The target is a DUF6916 domain-containing protein from Sphingomonas, possibly a single domain of it. Its site consists mostly of loops, with a few strand residues alongside, and mixes hydrophobic side chains with charged ones. The binder is a 119-residue nanobody, numbered sequentially along the chain rather than by an antibody scheme. Nothing here is measured: the structures and binding outcomes are all predictions.

Target sequence: MTDTQPLPRQIKIEEFLPLVDKTFEVHCDPRNVHLTLIKAIPGRQRAFDDRPPFTLIFHSTPDILLVDGLYVMKSAGFGPDSIFIAPTVAAPGAAPGYYYQAVFN

Starting nanobody: QVKLQESGGGLVQPGGSLRLSCASSVPIFSDYALGWYRQAPGKQRELVAGISNFGLRIYADSVKGRFTISRDDAKNTVFLQMNSLTTEDTAVYYCNAALVKSRRLYEYWGQGTQVTVSS

Structure prediction before any mutation:
């Protein structure tokens, strides 16, 4: 590698592992809303991946529903960065509210 | 301008029933999560029931099996059927509609309707 410019930053699962059970701000107008990171799930690494794939699971309280989309999100030591999330099904017995997945391939 | 208006509250005896309605003029009502919250004097407002835009229903533990939330998107209305009422259900009940879309929070609250459960 003789490239004189650094590669663009890739978001990696290690940025989220210490943030499991922590709050993420979702930047919205007129006020931010909040999600909790419930899980960071490593995927199967493929032979030529620079970044191992992973999935994040977020939760919101029942008073807030986010449609699928790209959201600017921030937490301690993360962001602000854009994350695409989409609603997903909750596991049986999960806390009330809505669940979302972010898939990083 | 009022976007959500509750009705159906009142005085009822323990064991009785009430049906709350909330009429809405929010745009694209079917996209919203809808909810009923309540606040008794000296207490924090709490979720009673919620219903997502795709029909997922959520209930507080204290009302499960007694209360039913439903929505009629053609009539822009959300309902709360309250059965087997007790004095612990006495509160002001608020209707709520909320949606986050395109980096915007759309959030509306009704002004509340009083429910009083008393012998």
């Amino acid at each position: 590698m003789t490239d004189t410019q650094p590669l663009p930053r890739q978001i990696k699962i290690e940025e989220f592992l210490p943030l499991v059970d922590k709050t993420f701000e979702v930047h919205c107008d007129p006020r931010n809303v909040h999600l909790t990171l419930i899980k960071a799930i490593p995927g199967r690494q493929r032979a030529f991946d620079d970044r191992p794939p992973f999935t994040l699971i977020f939760h919101s309280t029942p008073d807030i529903l986010l449609v699928d989309g790209l959201y600017v999100m921030k937490s301690a030591g993360f962001g602000p960065d854009s994350i695409f999330i989409a609603p997903t099904v909750a596991a049986p017995g999960a806390a009330p509210g809505y669940y979302y997945q972010a898939v990083f391939n | 301008q009022v976007k959500l208006q509750e009705s159906g509250g009142g005085l009822v005896q323990p064991g009785g029933s009430l049906r709350l309605s909330c009429a809405s003029s929010v745009p694209i009502f079917s996209d919203y999560a809808l909810g009923w919250y309540r606040q008794a004097p000296g207490k924090q407002r709490e979720l009673v029931a919620g219903i997502s835009n795709f029909g997922l229903r959520i209930y507080a533990d204290s009302v499960k099996g007694r209360f039913t939330i439903s929505r009629d998107d053609a009539k822009n209305t959300v309902f709360l059927q309250m059965n087997s009422l007790t004095t612990e259900d006495t509160a002001v009940y608020y209707c709520n509609a909320a949606l986050v879309k395109s980096r915007r929070l759309y959030e509306y609250w009704g002004q509340g309707t009083q429910v009083t459960v008393s012998s």

Each variant is compared with the parent sequence, meaning the best design so far, and every mutation is in the nanobody.

The first variant is I58P+V100M+R104N+E107D. In CDR2, I58 rests on target P96, G97 and Y98. In CDR3, V100 packs against target V33 and L66 and forms backbone hydrogen bonds with L65 and V67, while R104 grazes target D29 and E107 forms a salt bridge with target R31. Engineered into the parent sequence, these mutations are predicted to loosen binding greatly. No reliable pose emerges. A longer side chain at 100 or a shorter acid at 107 could be responsible, but neither is isolated.

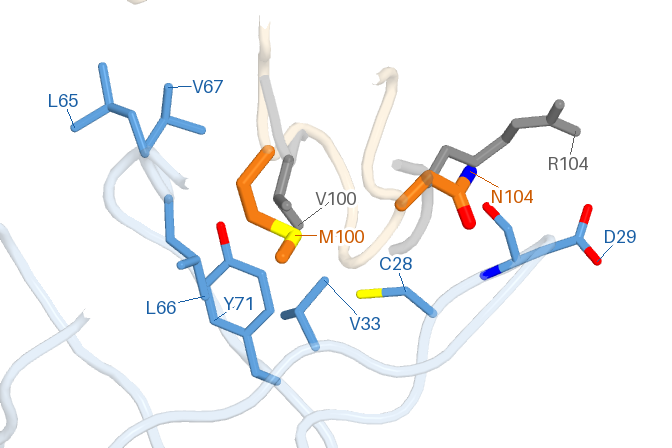
V100M and R104N laid onto the parent pose near target D29, V33 and L66, with old side chains gray, new ones orange and target residues blue. Here and below, any dashes link polar atoms that lie close in one sampled model; only those that persist from model to model count as bonds in the text.

L105N changes a CDR3 leucine that lies against target R31 and V33 and shares a backbone hydrogen bond with D29. Our model estimates that it diminishes binding, and the complex becomes uncertain. Asparagine is similar in size and keeps the same backbone groups, so the likely cost is the loss of hydrophobic packing.

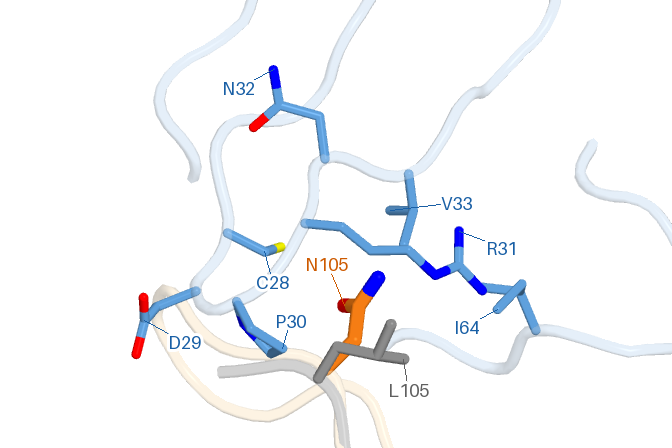
L105N laid onto the parent pose, with target D29, R31 and V33.

V100F+R104K alters the valine against target V33 and L66 and the arginine at the edge of target D29. The prediction: a much worse binder, with no dependable pose. Lysine preserves the charge at 104, which makes the bulky ring at 100 the stronger suspect.

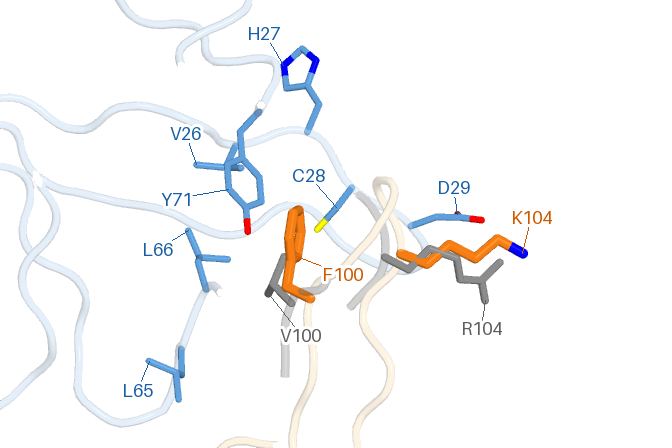
V100F and R104K near target D29, L65, L66 and Y71.

I58F+R104P replaces the isoleucine on target P96, G97 and Y98, along with the same lightly touching arginine. With this pair, affinity will probably fall sharply. The nanobody cannot be placed with confidence. The ring may crowd the target loop, or proline may distort CDR3 between R103 and L105, which both hydrogen-bond to target D29.

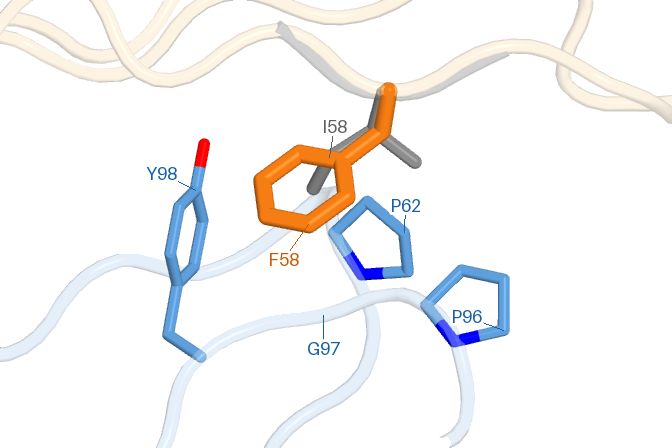
I58F laid onto the parent pose beside target P96, G97 and Y98.

L56Y+V100W changes a CDR2 leucine that only brushes target G97 and Y98, together with the valine on target V33 and L66. Introduced into the parent sequence, the pair is expected to weaken binding severely. There is no trustworthy pose to inspect. Tryptophan may be too large for a position whose backbone lies so close to the target, though L56Y could contribute.

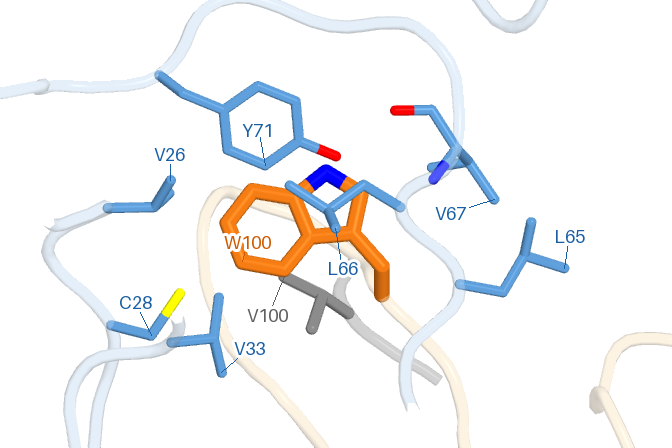
V100W laid onto the parent pose among target V33, L65, L66 and V67.

In I51V+L99N+L105Y+E107W, two of the old residues are marginal: I51 near target Y98, and L99 near target L65 and V67. The others are L105, on target R31 and V33, and E107, paired with target R31. Our model estimates greatly diminished binding and finds no convincing arrangement. Tryptophan cannot form the salt bridge, and placing two large aromatics by R31 plausibly adds crowding.

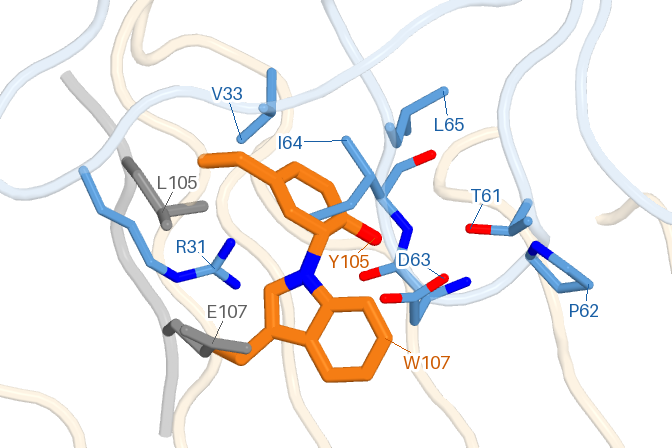
L105Y and E107W laid onto the parent pose near target R31, V33 and I64.

I51V+I58S+V100R+R103Q changes both isoleucines near target Y98, the valine against target V33 and L66, and R103, whose backbone bonds to target D29. The forecast: a far worse binder, without a settled pose. Putting a long, charged arginine among hydrophobic residues is a likely penalty, although the blame cannot be divided.

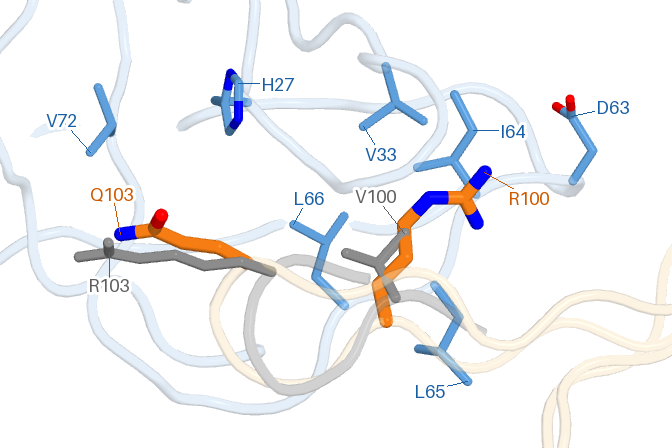
V100R and R103Q with target H27, V33, L66 and V72.

V100F now appears alone, replacing the valine that packs on target V33 and L66. With this mutation, affinity will probably drop steeply. The pose again becomes unreliable, so phenylalanine is sufficient for a large predicted loss without R104K. Its ring probably leaves too little room for the backbone to pair with target L65 and V67.

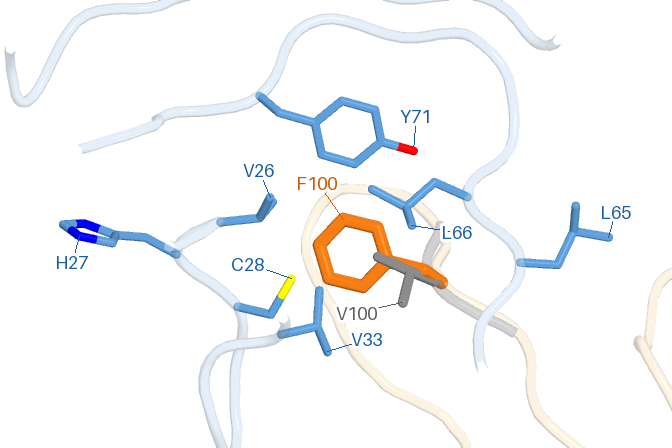
V100F laid onto the parent pose among target V33, L65, L66 and Y71.

N53T+K101Q changes a CDR2 asparagine resting on target L65 and a CDR3 lysine resting on target V67. Built into the parent sequence, the pair is predicted to tighten binding, and it is carried forward. T53 hydrogen-bonds to target Y98, including through the backbone, while Q101 keeps the V67 contact. Binder A33 moves from target L65 and Y98 to D63 and I64, framework Y37 gains a hydrogen bond to target D63, and framework L47 leaves target P62. The new polar contacts may explain the gain, but neither mutation can take sole credit.

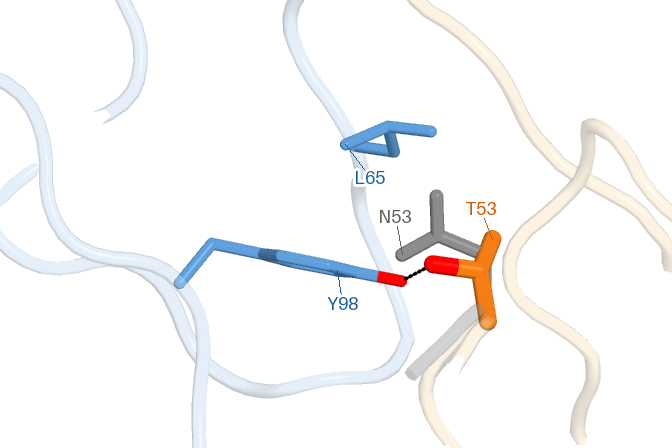
N53T beside target L65 and Y98, with the old binder laid onto the new pose.

T53Y+L99A replaces the threonine bonded to target Y98 and a leucine that now packs on target L65. Our model estimates that this reduces binding. Y53 leans on target L65 without the Y98 hydrogen bonds, and A99 hardly reaches L65. Binder A33 and L47 return to target Y98 and P62, but A33 leaves D63 and I64, and Y37 loses its bond to D63. The recovered packing apparently does not offset these losses.

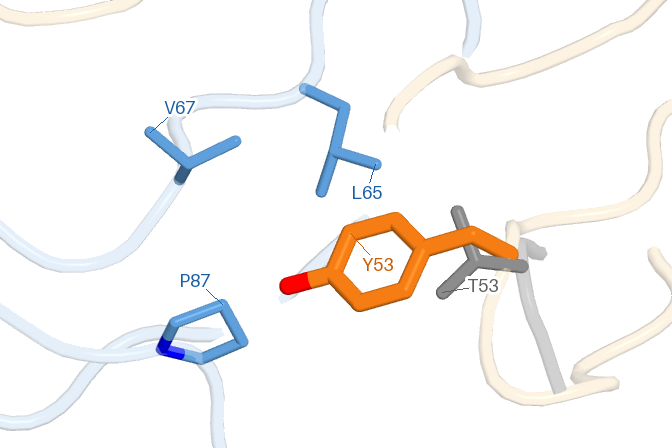
T53Y near target L65, V67 and P87, with the old binder laid onto the new pose.

A33L changes the CDR1 alanine that touches target D63 and I64. The computed result: a much better binder, which becomes the parent sequence. L33 reaches target D63, I64, L65 and Y98 together, whereas alanine covers only part of that patch in any pose. Binder L47, F54 and L56 also settle onto target P62, L65 and Y98, respectively. The Y37 bond to target D63, the T53 backbone bond to target Y98 and an S52 contact with target P62 disappear. Filling this largely hydrophobic space seems to outweigh them.

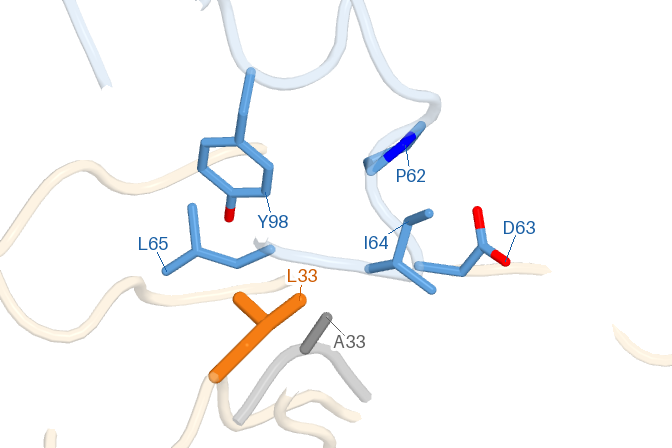
A33L among target D63, I64, L65 and Y98.

Q101E+L105A alters the glutamine on target V67 and the leucine that packs on target R31 and bonds to D29. With both in place, affinity will probably decrease substantially. No credible pose remains. Alanine removes most of the leucine's packing surface, so the earlier L105N result points toward 105, though Q101E is not tested separately.

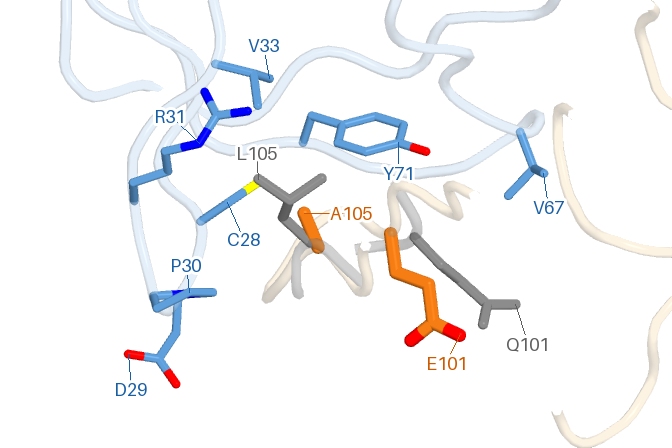
L105A and Q101E laid onto the parent pose near target D29, R31 and V67.

F54L changes the CDR2 phenylalanine lying against target L65 and Y98. Engineered into the parent sequence, it is predicted to loosen binding markedly. L54 holds no consistent contact with the target. Hydrophobicity alone appears insufficient here, and the reach and flat face of the ring probably matter.

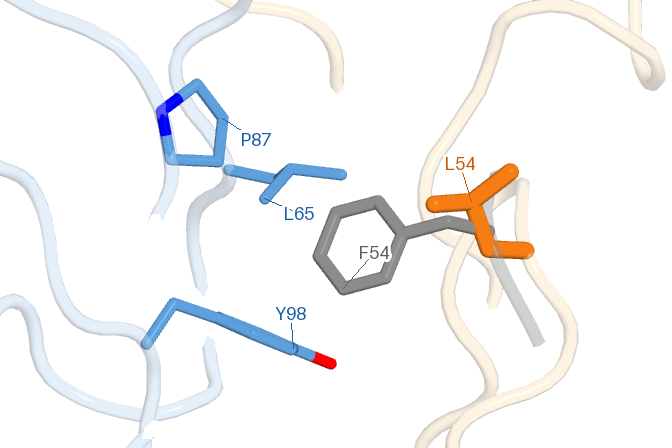
F54L near target L65, P87 and Y98.

L99M+V100T+Q101I+R104H lies entirely in CDR3. L99 skims target L65 and V67, Q101 packs on V67, and R104 skims target C28 and D29. V100 now touches target V33, I64, L65 and L66, with backbone bonds to L65, V67 and Y71. Our model estimates a large loss of binding and yields no secure pose. Threonine matches valine's shape but brings a hydroxyl into nonpolar surroundings, one possible cause among these changes.

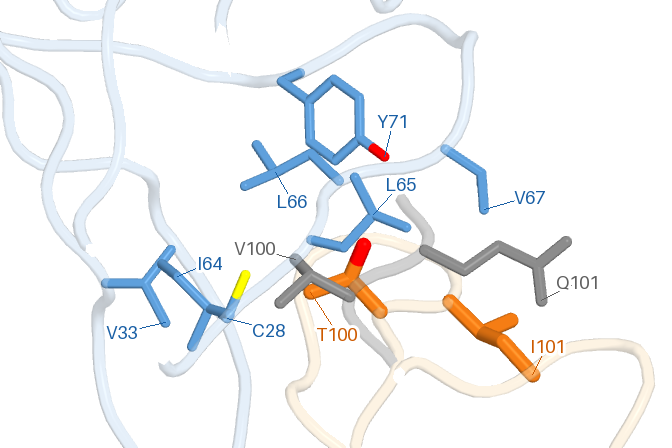
V100T and Q101I laid onto the parent pose with target V33, L66, V67 and Y71.

I58T+A98F+Q101E+S102G changes I58, on target P62, G97 and Y98, and Q101, on target V67. It also changes binder A98, which just reaches target D63, and S102, loosely near target H27, C28, L70 and Y71. The prediction: a better binder, and all four mutations are kept. Binder F98 packs on target I64, T58 retains only P62, E101 stays on V67, and G102 remains peripheral. V100 trades packing on target L65 for Y71, and L105 adds target C28 and P30. The new ring or a more pliable CDR3 may help, but no mutation is isolated. Glutamate at 101 is tolerated here, which strengthens the case against L105A.

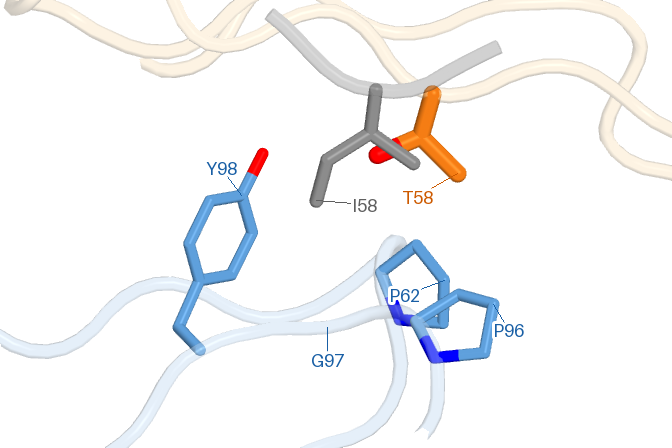
I58T beside target P62, P96, G97 and Y98.

S52R+R104G replaces a CDR2 serine packed on target Y98 and the arginine bordering target C28 and D29. With these mutations, affinity will probably decline sharply. The pose shifts, and neither new residue keeps a stable contact. Binder L33, L56 and R103 lose their packing on target I64, Y98 and V72, respectively. Arginine may not fit the serine's space, or R104 may support CDR3 in a way its light contacts do not reveal.

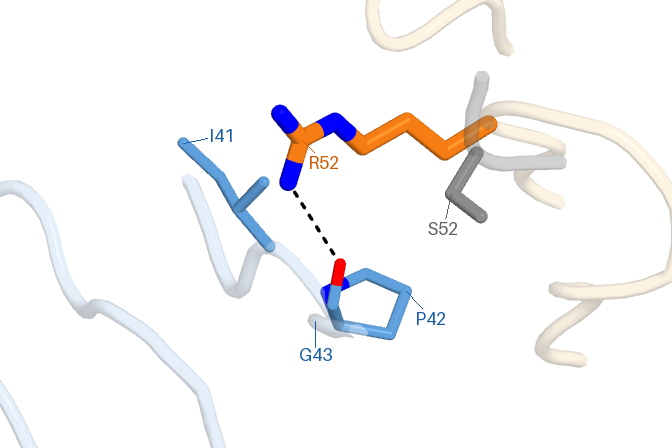
S52R with target I41, P42 and G43, the old binder laid onto the new pose.

The best design overall is A33L+N53T+I58T+A98F+K101E+S102G relative to the start. It is predicted to bind far better, with a confidently modelled interface.

Final nanobody: QVKLQESGGGLVQPGGSLRLSCASSVPIFSDYLLGWYRQAPGKQRELVAGISTFGLRTYADSVKGRFTISRDDAKNTVFLQMNSLTTEDTAVYYCNAFLVEGRRLYEYWGQGTQVTVSS

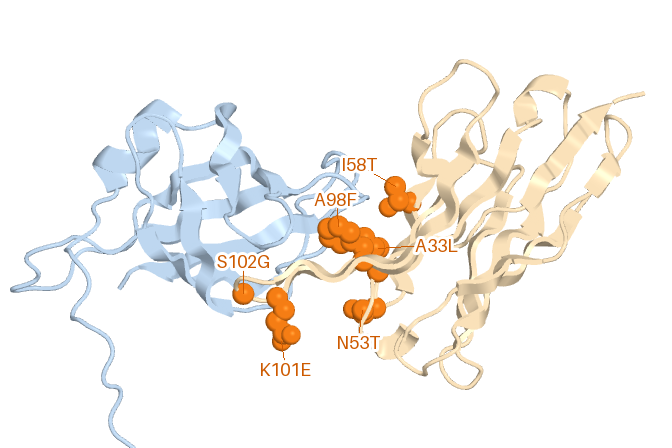
The final complex, with the target pale blue, the binder pale orange and side chains that differ from the start shown as orange spheres.

The predictions favor a nanobody whose CDR3 backbone pairs with the target at D29, L65 and V67. Valine suits binder position 100, against target V33, L66 and Y71. Phenylalanine is disfavored there on its own, and every other replacement tried also belongs to a losing variant. Binder 105 favors leucine against target C28, P30 and R31, and polar or small substitutes are best avoided. E107 is worth keeping for its salt bridge to target R31, as is R104, although neither is ever changed alone.

Around target I64, L65 and Y98, the predictions favor hydrophobic coverage: leucine at binder 33, the clearest single gain, and phenylalanine rather than leucine at 54. Small polar residues at binder 52, 53 and 58, phenylalanine at 98 and glycine at 102 fit the best design, with support only from combined changes. Binder 101 can rest on target V67 as lysine, glutamine or glutamate. Added bulk appears to pay where a small residue leaves hydrophobic surface uncovered, as at 33, and to cost where the backbone already sits close to the target, as at 100.